Target, a death-on-curing family protein from Betaproteobacteria: MLFITMQDILLMHGVLINRFGGSPGLRDKASLEAALMRPQSGYYPDVISQAAALFESLIINHPFIDGNKRIAFAAMDTFLRINNKKLNTDSIEAYRQIMHMFKAQELKFDHIDAWLRTICK

Starting nanobody, numbered sequentially along the chain: QLQLVESGGGLVQAGGSMRLSCAASGSFINTAMGWHRQAPGKQRELVAAIIIGFTVYDDSVKGRFTISRDNTKNTVYLQMNSLKVEDTAVYYCARSGYEDDEVELYWGQGTQVTVSS

Here is the predicted structure of the unmutated complex.
Amino acid sequence: MLFITMQDILLMHGVLINRFGGSPGLRDKASLEAALMRPQSGYYPDVISQAAALFESLIINHPFIDGNKRIAFAAMDTFLRINNKKLNTDSIEAYRQIMHMFKAQELKFDHIDAWLRTICK
Amino acid sequence: QLQLVESGGGLVQAGGSMRLSCAASGSFINTAMGWHRQAPGKQRELVAAIIIGFTVYDDSVKGRFTISRDNTKNTVYLQMNSLKVEDTAVYYCARSGYEDDEVELYWGQGTQVTVSS
Repeated sequence: MLFITMQDILLMHGVLINRFGGSPGLRDKASLEAALMRPQSGYYPDVISQAAALFESLIINHPFIDGNKRIAFAAMDTFLRINNKKLNTDSIEAYRQIMHMFKAQELKFDHIDAWLRTICK
Repeated sequence: QLQLVESGGGLVQAGGSMRLSCAASGSFINTAMGWHRQAPGKQRELVAAIIIGFTVYDDSVKGRFTISRDNTKNTVYLQMNSLKVEDTAVYYCARSGYEDDEVELYWGQGTQVTVSS
């Protein structure tokens, strides 16, 4: 079981800001650390539930100045792939689904977990 | 202290392939590695980057170039296929590190890639 480290996610965020724009920078280091530790808590029974927890925590904790949604998806996708799971969707469609859940106030662990189980191999 | 040594550049005909290598020296931990390029009269631009299982490519090279990393050799590679004249540039290996709550970027000396028609 491989986890995304603080160093990993900061480097990923920097690359995403460089490519897609936005203000660089970390708004709250402790909230980022908390989000990265949640999948490691022992509460989540499998890789998919751990990925859902990571994604939800990054979205809720909003640790960066900009790019929080993009890094949350990138971190979740990367976490799944380094643990031998693959999302069966493209990033545009995934973003649309995430935004739909967000606007409906359904971007919560249970909905994210159920969604991932429908598209993850 | 930290050094990046690029190799593998040179002259190649359009449609050809080339593999760049970048050996990193010094004390490295998990880091982001990447390739940038600078064509004459252009700004340096990101070509590809790799962080653990996360990869990013510039749209102009997607499907043609592949970045990979061999952690046992502390080396990053750029496999360049279906090369075009517009890929002609100096290619720089880059390493991003995290130090004192800041991301720092380290560059190699660069290697020339020339694609002839």

All structures and binding outcomes here were predicted by computation, and none came from an assay.

## Mutant 1: Ile52 and Asp101

Once Ile52→Val/Asp101→Leu was made, the binder was predicted to grip far more loosely than the reference (the best design so far, here the starting nanobody). In CDR2, Ile52 had rested against target Asp8 and Thr78, while Asp101 in CDR3 had formed a salt bridge with target Lys29. The mutant could not be placed reliably, and neither edit could be blamed alone.

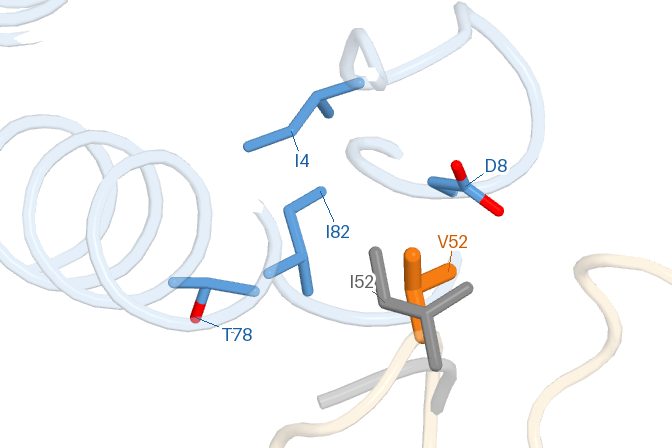
Ile52→Val laid onto the earlier pose, with the old side chain in gray, the new one in orange, and target Ile4, Asp8, Thr78 and Ile82 in blue. These views use one predicted model apiece and draw its polar contacts as dashes; a bond that most other predictions lack is treated as absent in the text.

## Mutant 2: Asn30

Asn30→Ser was annotated as affinity-reducing in the prediction. This CDR1 residue had made a backbone hydrogen bond to target Gln7, and the mutant's pose was uncertain. Serine has the same backbone, so that contact did not explain the loss.

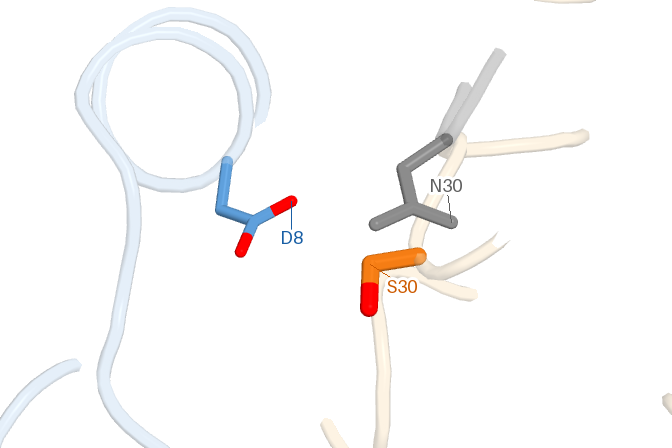
Asn30→Ser beside target Asp8.

## Mutant 3: Tyr57

The Tyr57→Ser mutant lost predicted affinity. Tyr57 in CDR2 had only grazed target Arg19, yet no dependable pose emerged without it. The ring may have helped hold CDR2 in shape.

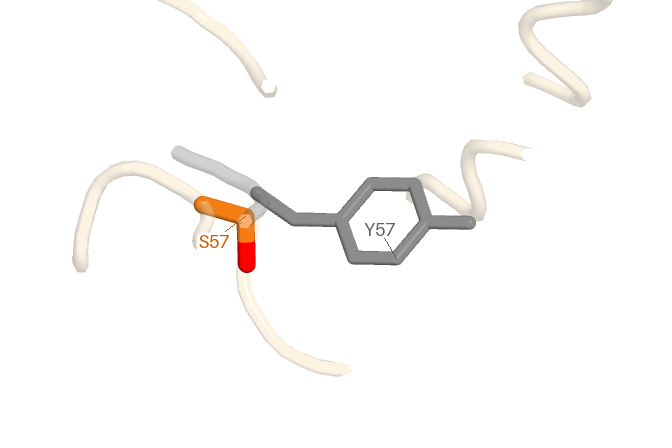
Tyr57→Ser, with no target residue close enough to draw.

## Mutant 4: Phe54

For Phe54→Val, the model expected binding to fall sharply. The CDR2 phenylalanine had lain against Met12, Leu16 and Ala74, a hydrophobic patch on the target's helices. Valine is also nonpolar but was probably too short to cover the patch, though the modelled complex was too uncertain to show this.

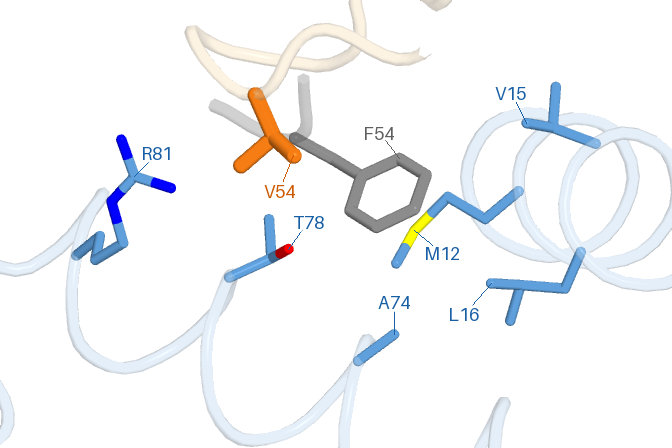
Phe54→Val among target Met12, Val15, Leu16, Ala74, Thr78 and Arg81.

## Mutant 5: Ile51

As a variant of the reference, Ile51→Lys was a much weaker binder in the model. Ile51 in CDR2 had packed against target Leu11 and Met12, and the mutant found no convincing pose. Burying a charge against these nonpolar side chains would likely have been costly.

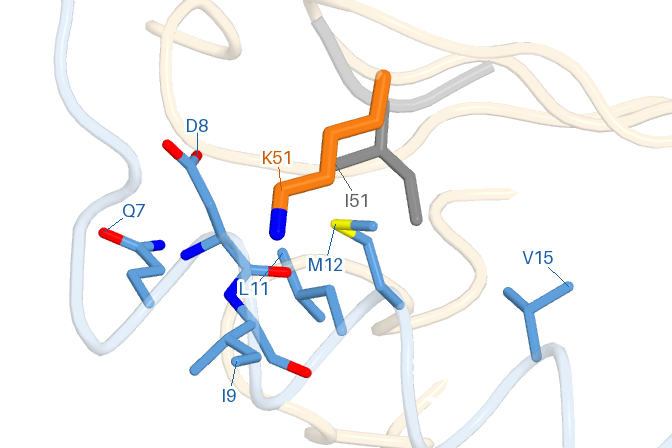
Ile51→Lys laid onto the earlier pose, near target Asp8, Leu11, Met12 and Val15.

## Mutant 6: Ser96

Carrying Ser96→Tyr, the binder was predicted to bind better than the reference. The CDR3 serine had only brushed target Leu11, whereas tyrosine reached target Val15, plausibly covering more nonpolar helix surface. Binder Leu46, Ile51 and Val103 gained contacts with target Arg19, Val15 and Gly14, respectively, and binder Lys62 no longer sat near the like charge of Arg19.

In exchange, binder Tyr98 left target Gln7 and binder Asp101 lost its salt bridge. The edit was carried forward.

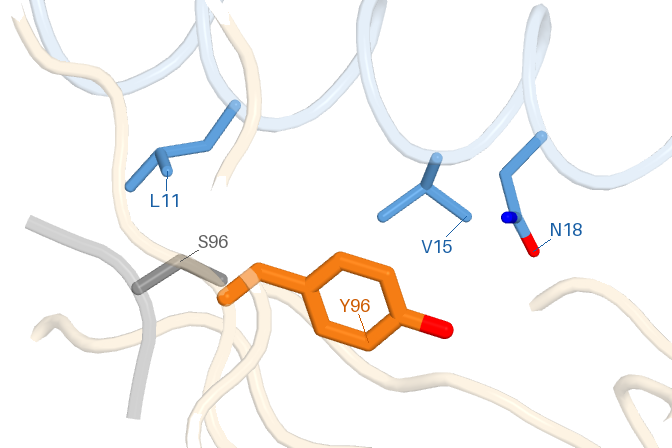
Ser96→Tyr with target Leu11, Val15 and Asn18.

## Mutant 7: Gly53

With Gly53→Ala in place, the modelled grip was tighter than that of the reference. The CDR2 glycine had skimmed target Thr78, Arg81 and Ile82, and alanine settled against Arg81. Its methyl group may have filled a small gap or steadied the loop. The contacts just gained by binder Leu46 and Val103 disappeared, but this mutant became the reference.

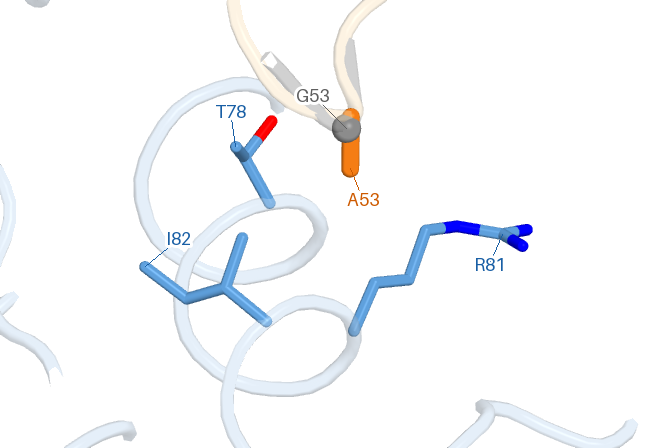
Gly53→Ala facing target Thr78, Arg81 and Ile82.

## Mutant 8: Ile52

The computed annotation for Ile52→Gly was strongly affinity-reducing. Isoleucine had touched target Asp8 and Thr78, while glycine held no lasting contact, and binder Phe54 also lost Thr78. Removing the side chain probably both left a gap and loosened CDR2.

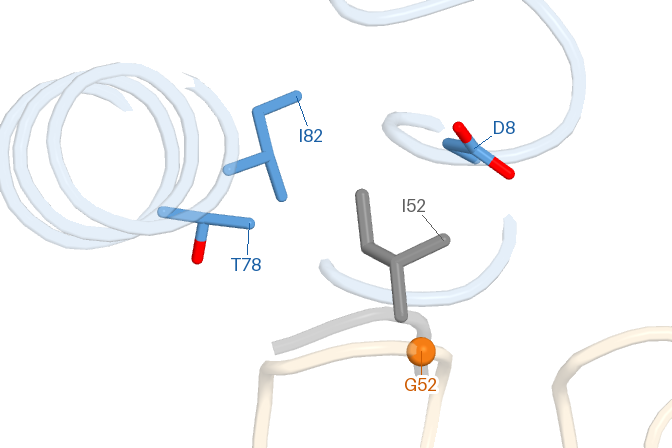
Ile52→Gly near target Asp8, Thr78 and Ile82.

## Mutant 9: Ile51

The Ile51→Leu mutant gained predicted affinity. Isoleucine had contacted target Leu11, Met12 and Val15, while leucine lay against target Asp8 and Leu11. Binder Asn30 recovered its backbone hydrogen bond to target Gln7, and binder Leu46 and Phe54 picked up target Arg19 and Val15, respectively, although binder Ile52 left Asp8.

The two isomers differ in where they branch, so shape probably let the neighbouring residues seat better. Leu51 was kept.

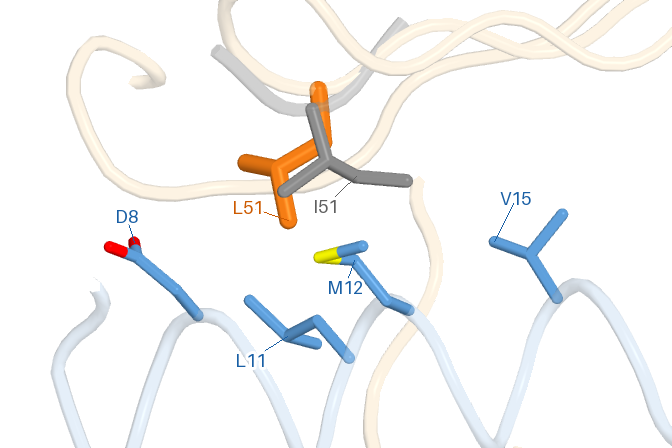
Ile51→Leu with target Asp8, Leu11, Met12 and Val15.

## Mutant 10: Asp100

For Asp100→Gly, binding was expected to hold. Neither residue made a stable target contact from this CDR3 position, suggesting that the side chain was dispensable. Binder Leu51 gained target Met12, while binder Tyr98 and Asp101 lost contacts at target Gly25, and Tyr98 also left target Gly14. The reference was unchanged.

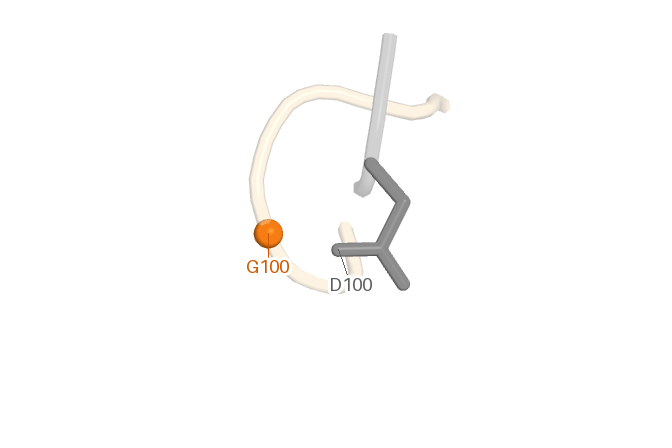
Asp100→Gly, with the old binder laid onto the new pose and no target residue near enough to draw.

## Mutant 11: Gly97 and Leu105

Relative to the reference, Gly97→Ser/Leu105→Val was a weaker predicted binder. In CDR3, position 97 grazed target Leu11 before and after, and position 105 lost its faint touch on target Asn18. Binder Val56 and Tyr96 lost packing with target Val15 and Asn18, respectively, and binder Tyr98 lost its hydrogen bond to the backbone of target Gly25. Either edit could have acted indirectly by reshaping the loop.

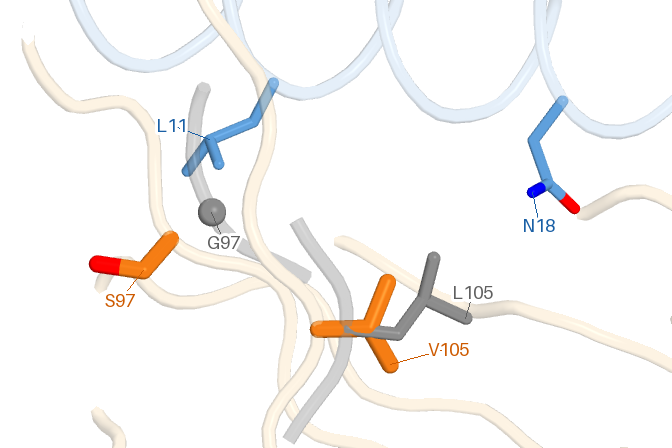
Gly97→Ser/Leu105→Val near target Leu11 and Asn18.

## Mutant 12: Phe54 and Tyr98

Carrying Phe54→Leu/Tyr98→Leu, the binder bound much like the reference in the model. Leu54 kept target Met12, Val15 and Leu16 but fell short of Ala74 and Thr78. Tyr98 had packed against target Leu10 and Gly14 and hydrogen-bonded to His13 and the Gly25 backbone, whereas Leu98 lay on target Gln7, Leu10 and Leu11.

Nearby contacts were both gained and lost. The edits may each have been neutral or may have cancelled out, and the pair was not adopted.

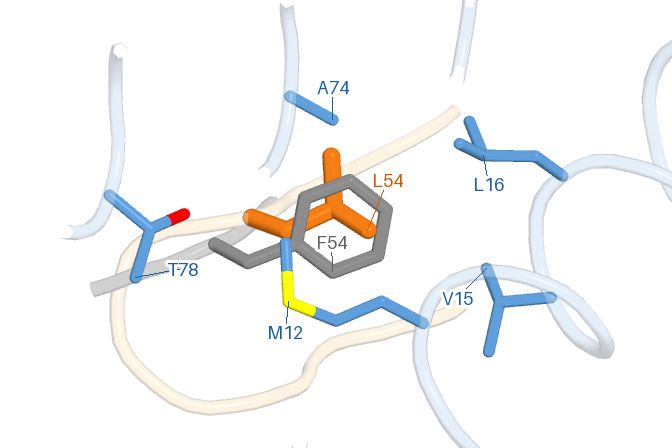
Phe54→Leu among target Met12, Val15, Leu16, Ala74 and Thr78.

## Mutant 13: Ile52

Once Ile52→Met was made, the binder was expected to grip about as tightly as the reference. Methionine leaned on target Asp8 where isoleucine had met Thr78, and binder Leu51, Tyr96 and Tyr98 each shed some packing. Given the glycine result, the position seemed to need nonpolar bulk more than an exact shape. Ile52 stayed.

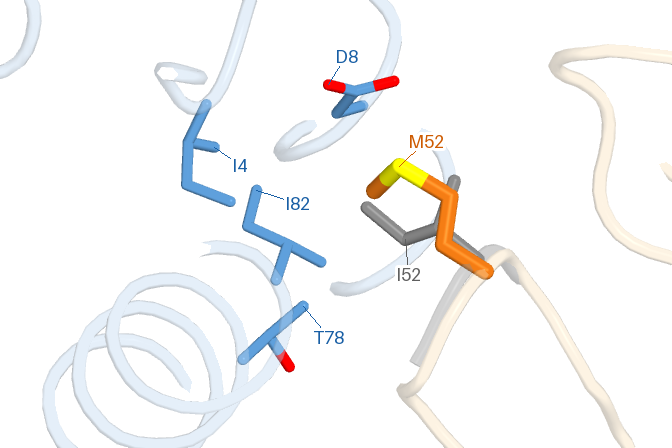
Ile52→Met with target Ile4, Asp8, Thr78 and Ile82.

## Mutant 14: Tyr96

The prediction marked Tyr96→Ser as strongly affinity-reducing. In the reference, tyrosine lay against target Val15 and Asn18 and hydrogen-bonded to the latter, while serine scarcely reached target Leu11. Binder Tyr98 and Asp101 also lost contacts, suggesting that the ring helped position the rest of CDR3.

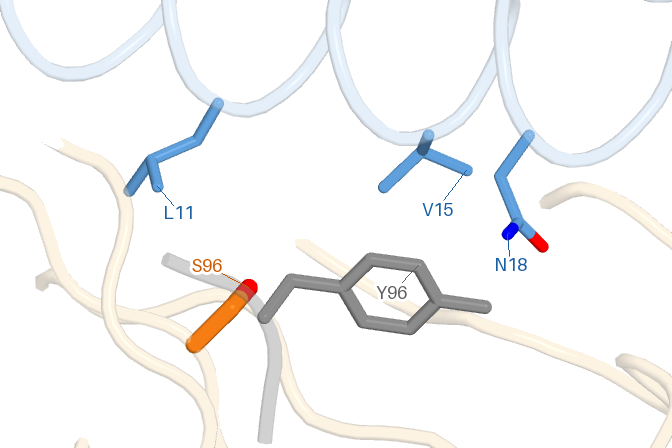
Tyr96→Ser beside target Leu11, Val15 and Asn18.

## Mutant 15: Tyr98 and Glu104

The Tyr98→Leu/Glu104→Lys mutant gained computed affinity. Leu98 again traded the tyrosine's hydrogen bonds for packing along target Gln7, Leu10 and Leu11. Binder Asp101 moved from target Gly25 to Leu10 and Lys29, restoring the salt bridge, while binder Tyr96 lost its packing with target Asn18.

Position 104 had no persistent target contact either way, but reversing its charge could have altered the loop or longer-range electrostatics. Neither edit was tested alone, and both were carried forward.

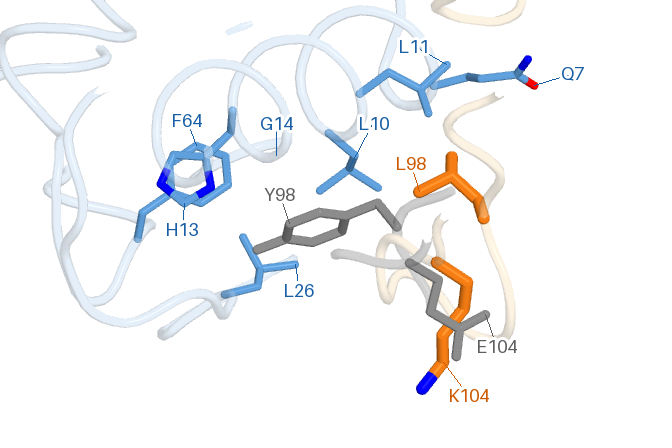
Tyr98→Leu/Glu104→Lys with target residues including Gln7, Leu10, Leu11, His13 and Gly14.

## Mutant 16: Phe54 and Tyr96

For Phe54→Leu/Tyr96→Val, the model expected binding to fall steeply. The pose shifted: position 54 left the patch around target Met12 for Ile82, and position 96 moved from target Val15 to Leu10 and Leu11. Binder Asn30, Leu46 and Ala49 lost contacts as well. Leu54 had been tolerated in mutant 12, which pointed to Val96 or to the loss of both rings together.

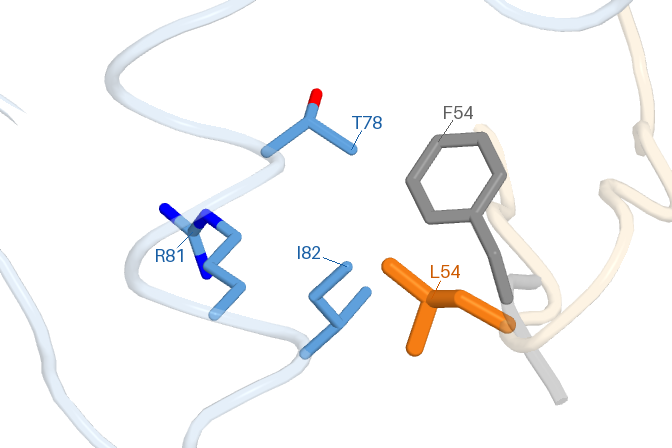
Phe54→Leu, with the old binder laid onto the new pose, near target Thr78, Arg81 and Ile82.

## Mutant 17: Phe54

As a variant of the reference, Phe54→Ser was predicted to be a far weaker binder. The ring had spanned target Met12, Val15, Leu16, Ala74 and Thr78, while serine made only glancing contact with Thr78. Gains elsewhere, including a hydrogen bond from binder Tyr96 to target Asn18, apparently could not make up for uncovering the hydrophobic patch.

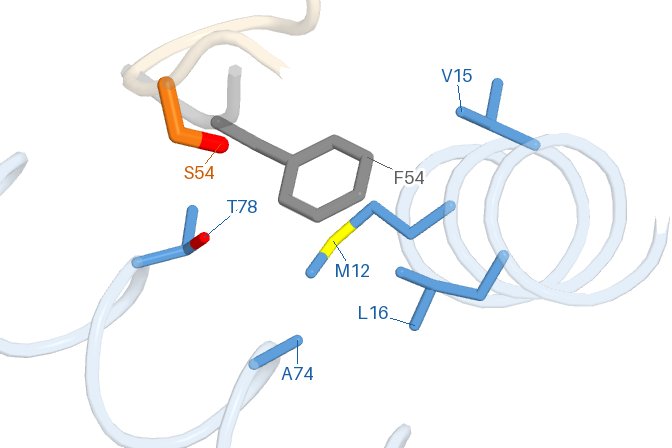
Phe54→Ser facing target Met12, Val15, Leu16, Ala74 and Thr78.

## Mutant 18: Asn30 and Asp101

Carrying Asn30→Lys/Asp101→Leu, the binder was modelled to bind about as well as the reference. Lys30 kept the backbone hydrogen bond to target Gln7, and Leu101 still rested on target Leu10 and Lys29 without the salt bridge. The bridge therefore looked dispensable, which cast suspicion on Val52 in mutant 1, although the background differed. Neither edit was kept.

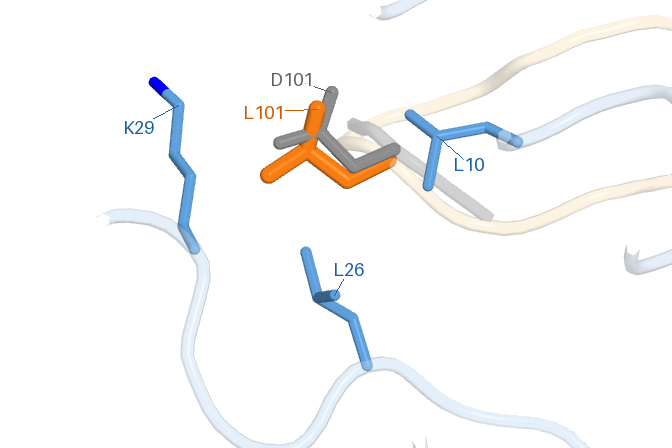
Asp101→Leu with target Leu10, Leu26 and Lys29.

## Mutant 19: Leu51 and Tyr96

After Leu51→Ile/Tyr96→Lys, the predicted grip was far looser than that of the reference. Ile51 retained target Asp8, Leu11 and Met12 and added Val15, but Lys96 gave up Val15 and only brushed Leu11. Binder Leu46, Ala49 and Leu98 lost contacts, while binder Asn30 gained hydrogen bonds to target Thr5 and Asp8. Earlier single edits had favored both Leu51 and Tyr96, so both replacements may have contributed.

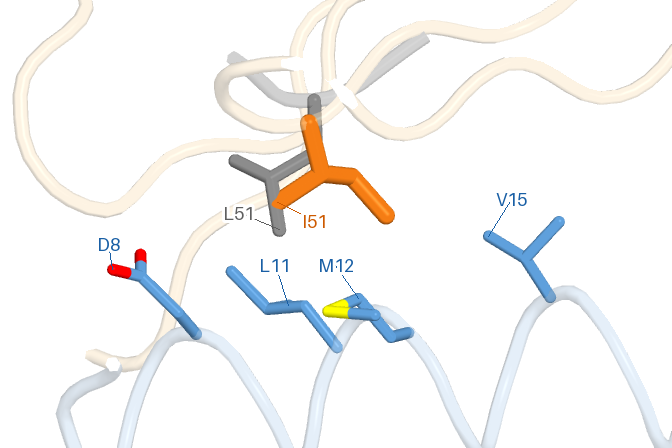
Leu51→Ile beside target Asp8, Leu11, Met12 and Val15.

## Best design and what the target favored

The best design was mutant 15: QLQLVESGGGLVQAGGSMRLSCAASGSFINTAMGWHRQAPGKQRELVAAILIAFTVYDDSVKGRFTISRDNTKNTVYLQMNSLKVEDTAVYYCARYGLEDDEVKLYWGQGTQVTVSS

It carried Ile51→Leu/Gly53→Ala/Ser96→Tyr/Tyr98→Leu/Glu104→Lys and was predicted to bind far better than the starting nanobody, with a confidently modelled interface.

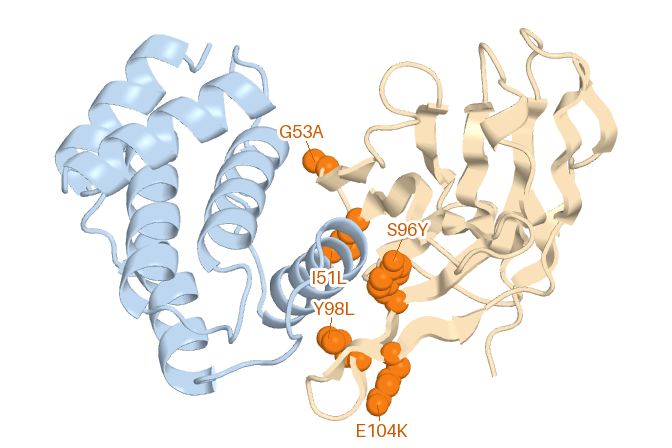
The whole final complex, with the target in pale blue, the binder in pale orange and the side chains that differ from the start as orange spheres.

The predictions favored nonpolar coverage of the target's helices, especially around Leu11, Met12, Val15 and Leu16. In the binder's CDR2, that meant leucine at 51, isoleucine or methionine at 52, alanine over glycine at 53, and a large hydrophobic residue at 54. Phenylalanine covered that site most widely, and leucine was tolerated in one pairing.

In CDR3, they favored tyrosine at 96 against target Val15, and Leu98 together with Lys104. Binder Asp100 and the Asp101 salt bridge appeared replaceable. Binder Leu46, Val56, Tyr57 and Asp59 met target Arg19, though only Tyr57 among them was varied.

The predictions disfavored lysine at binder position 51, small side chains at 52 or 54, and serine at 30 or 57, as well as the Gly97→Ser/Leu105→Val pair and every mutant that removed the ring at 96.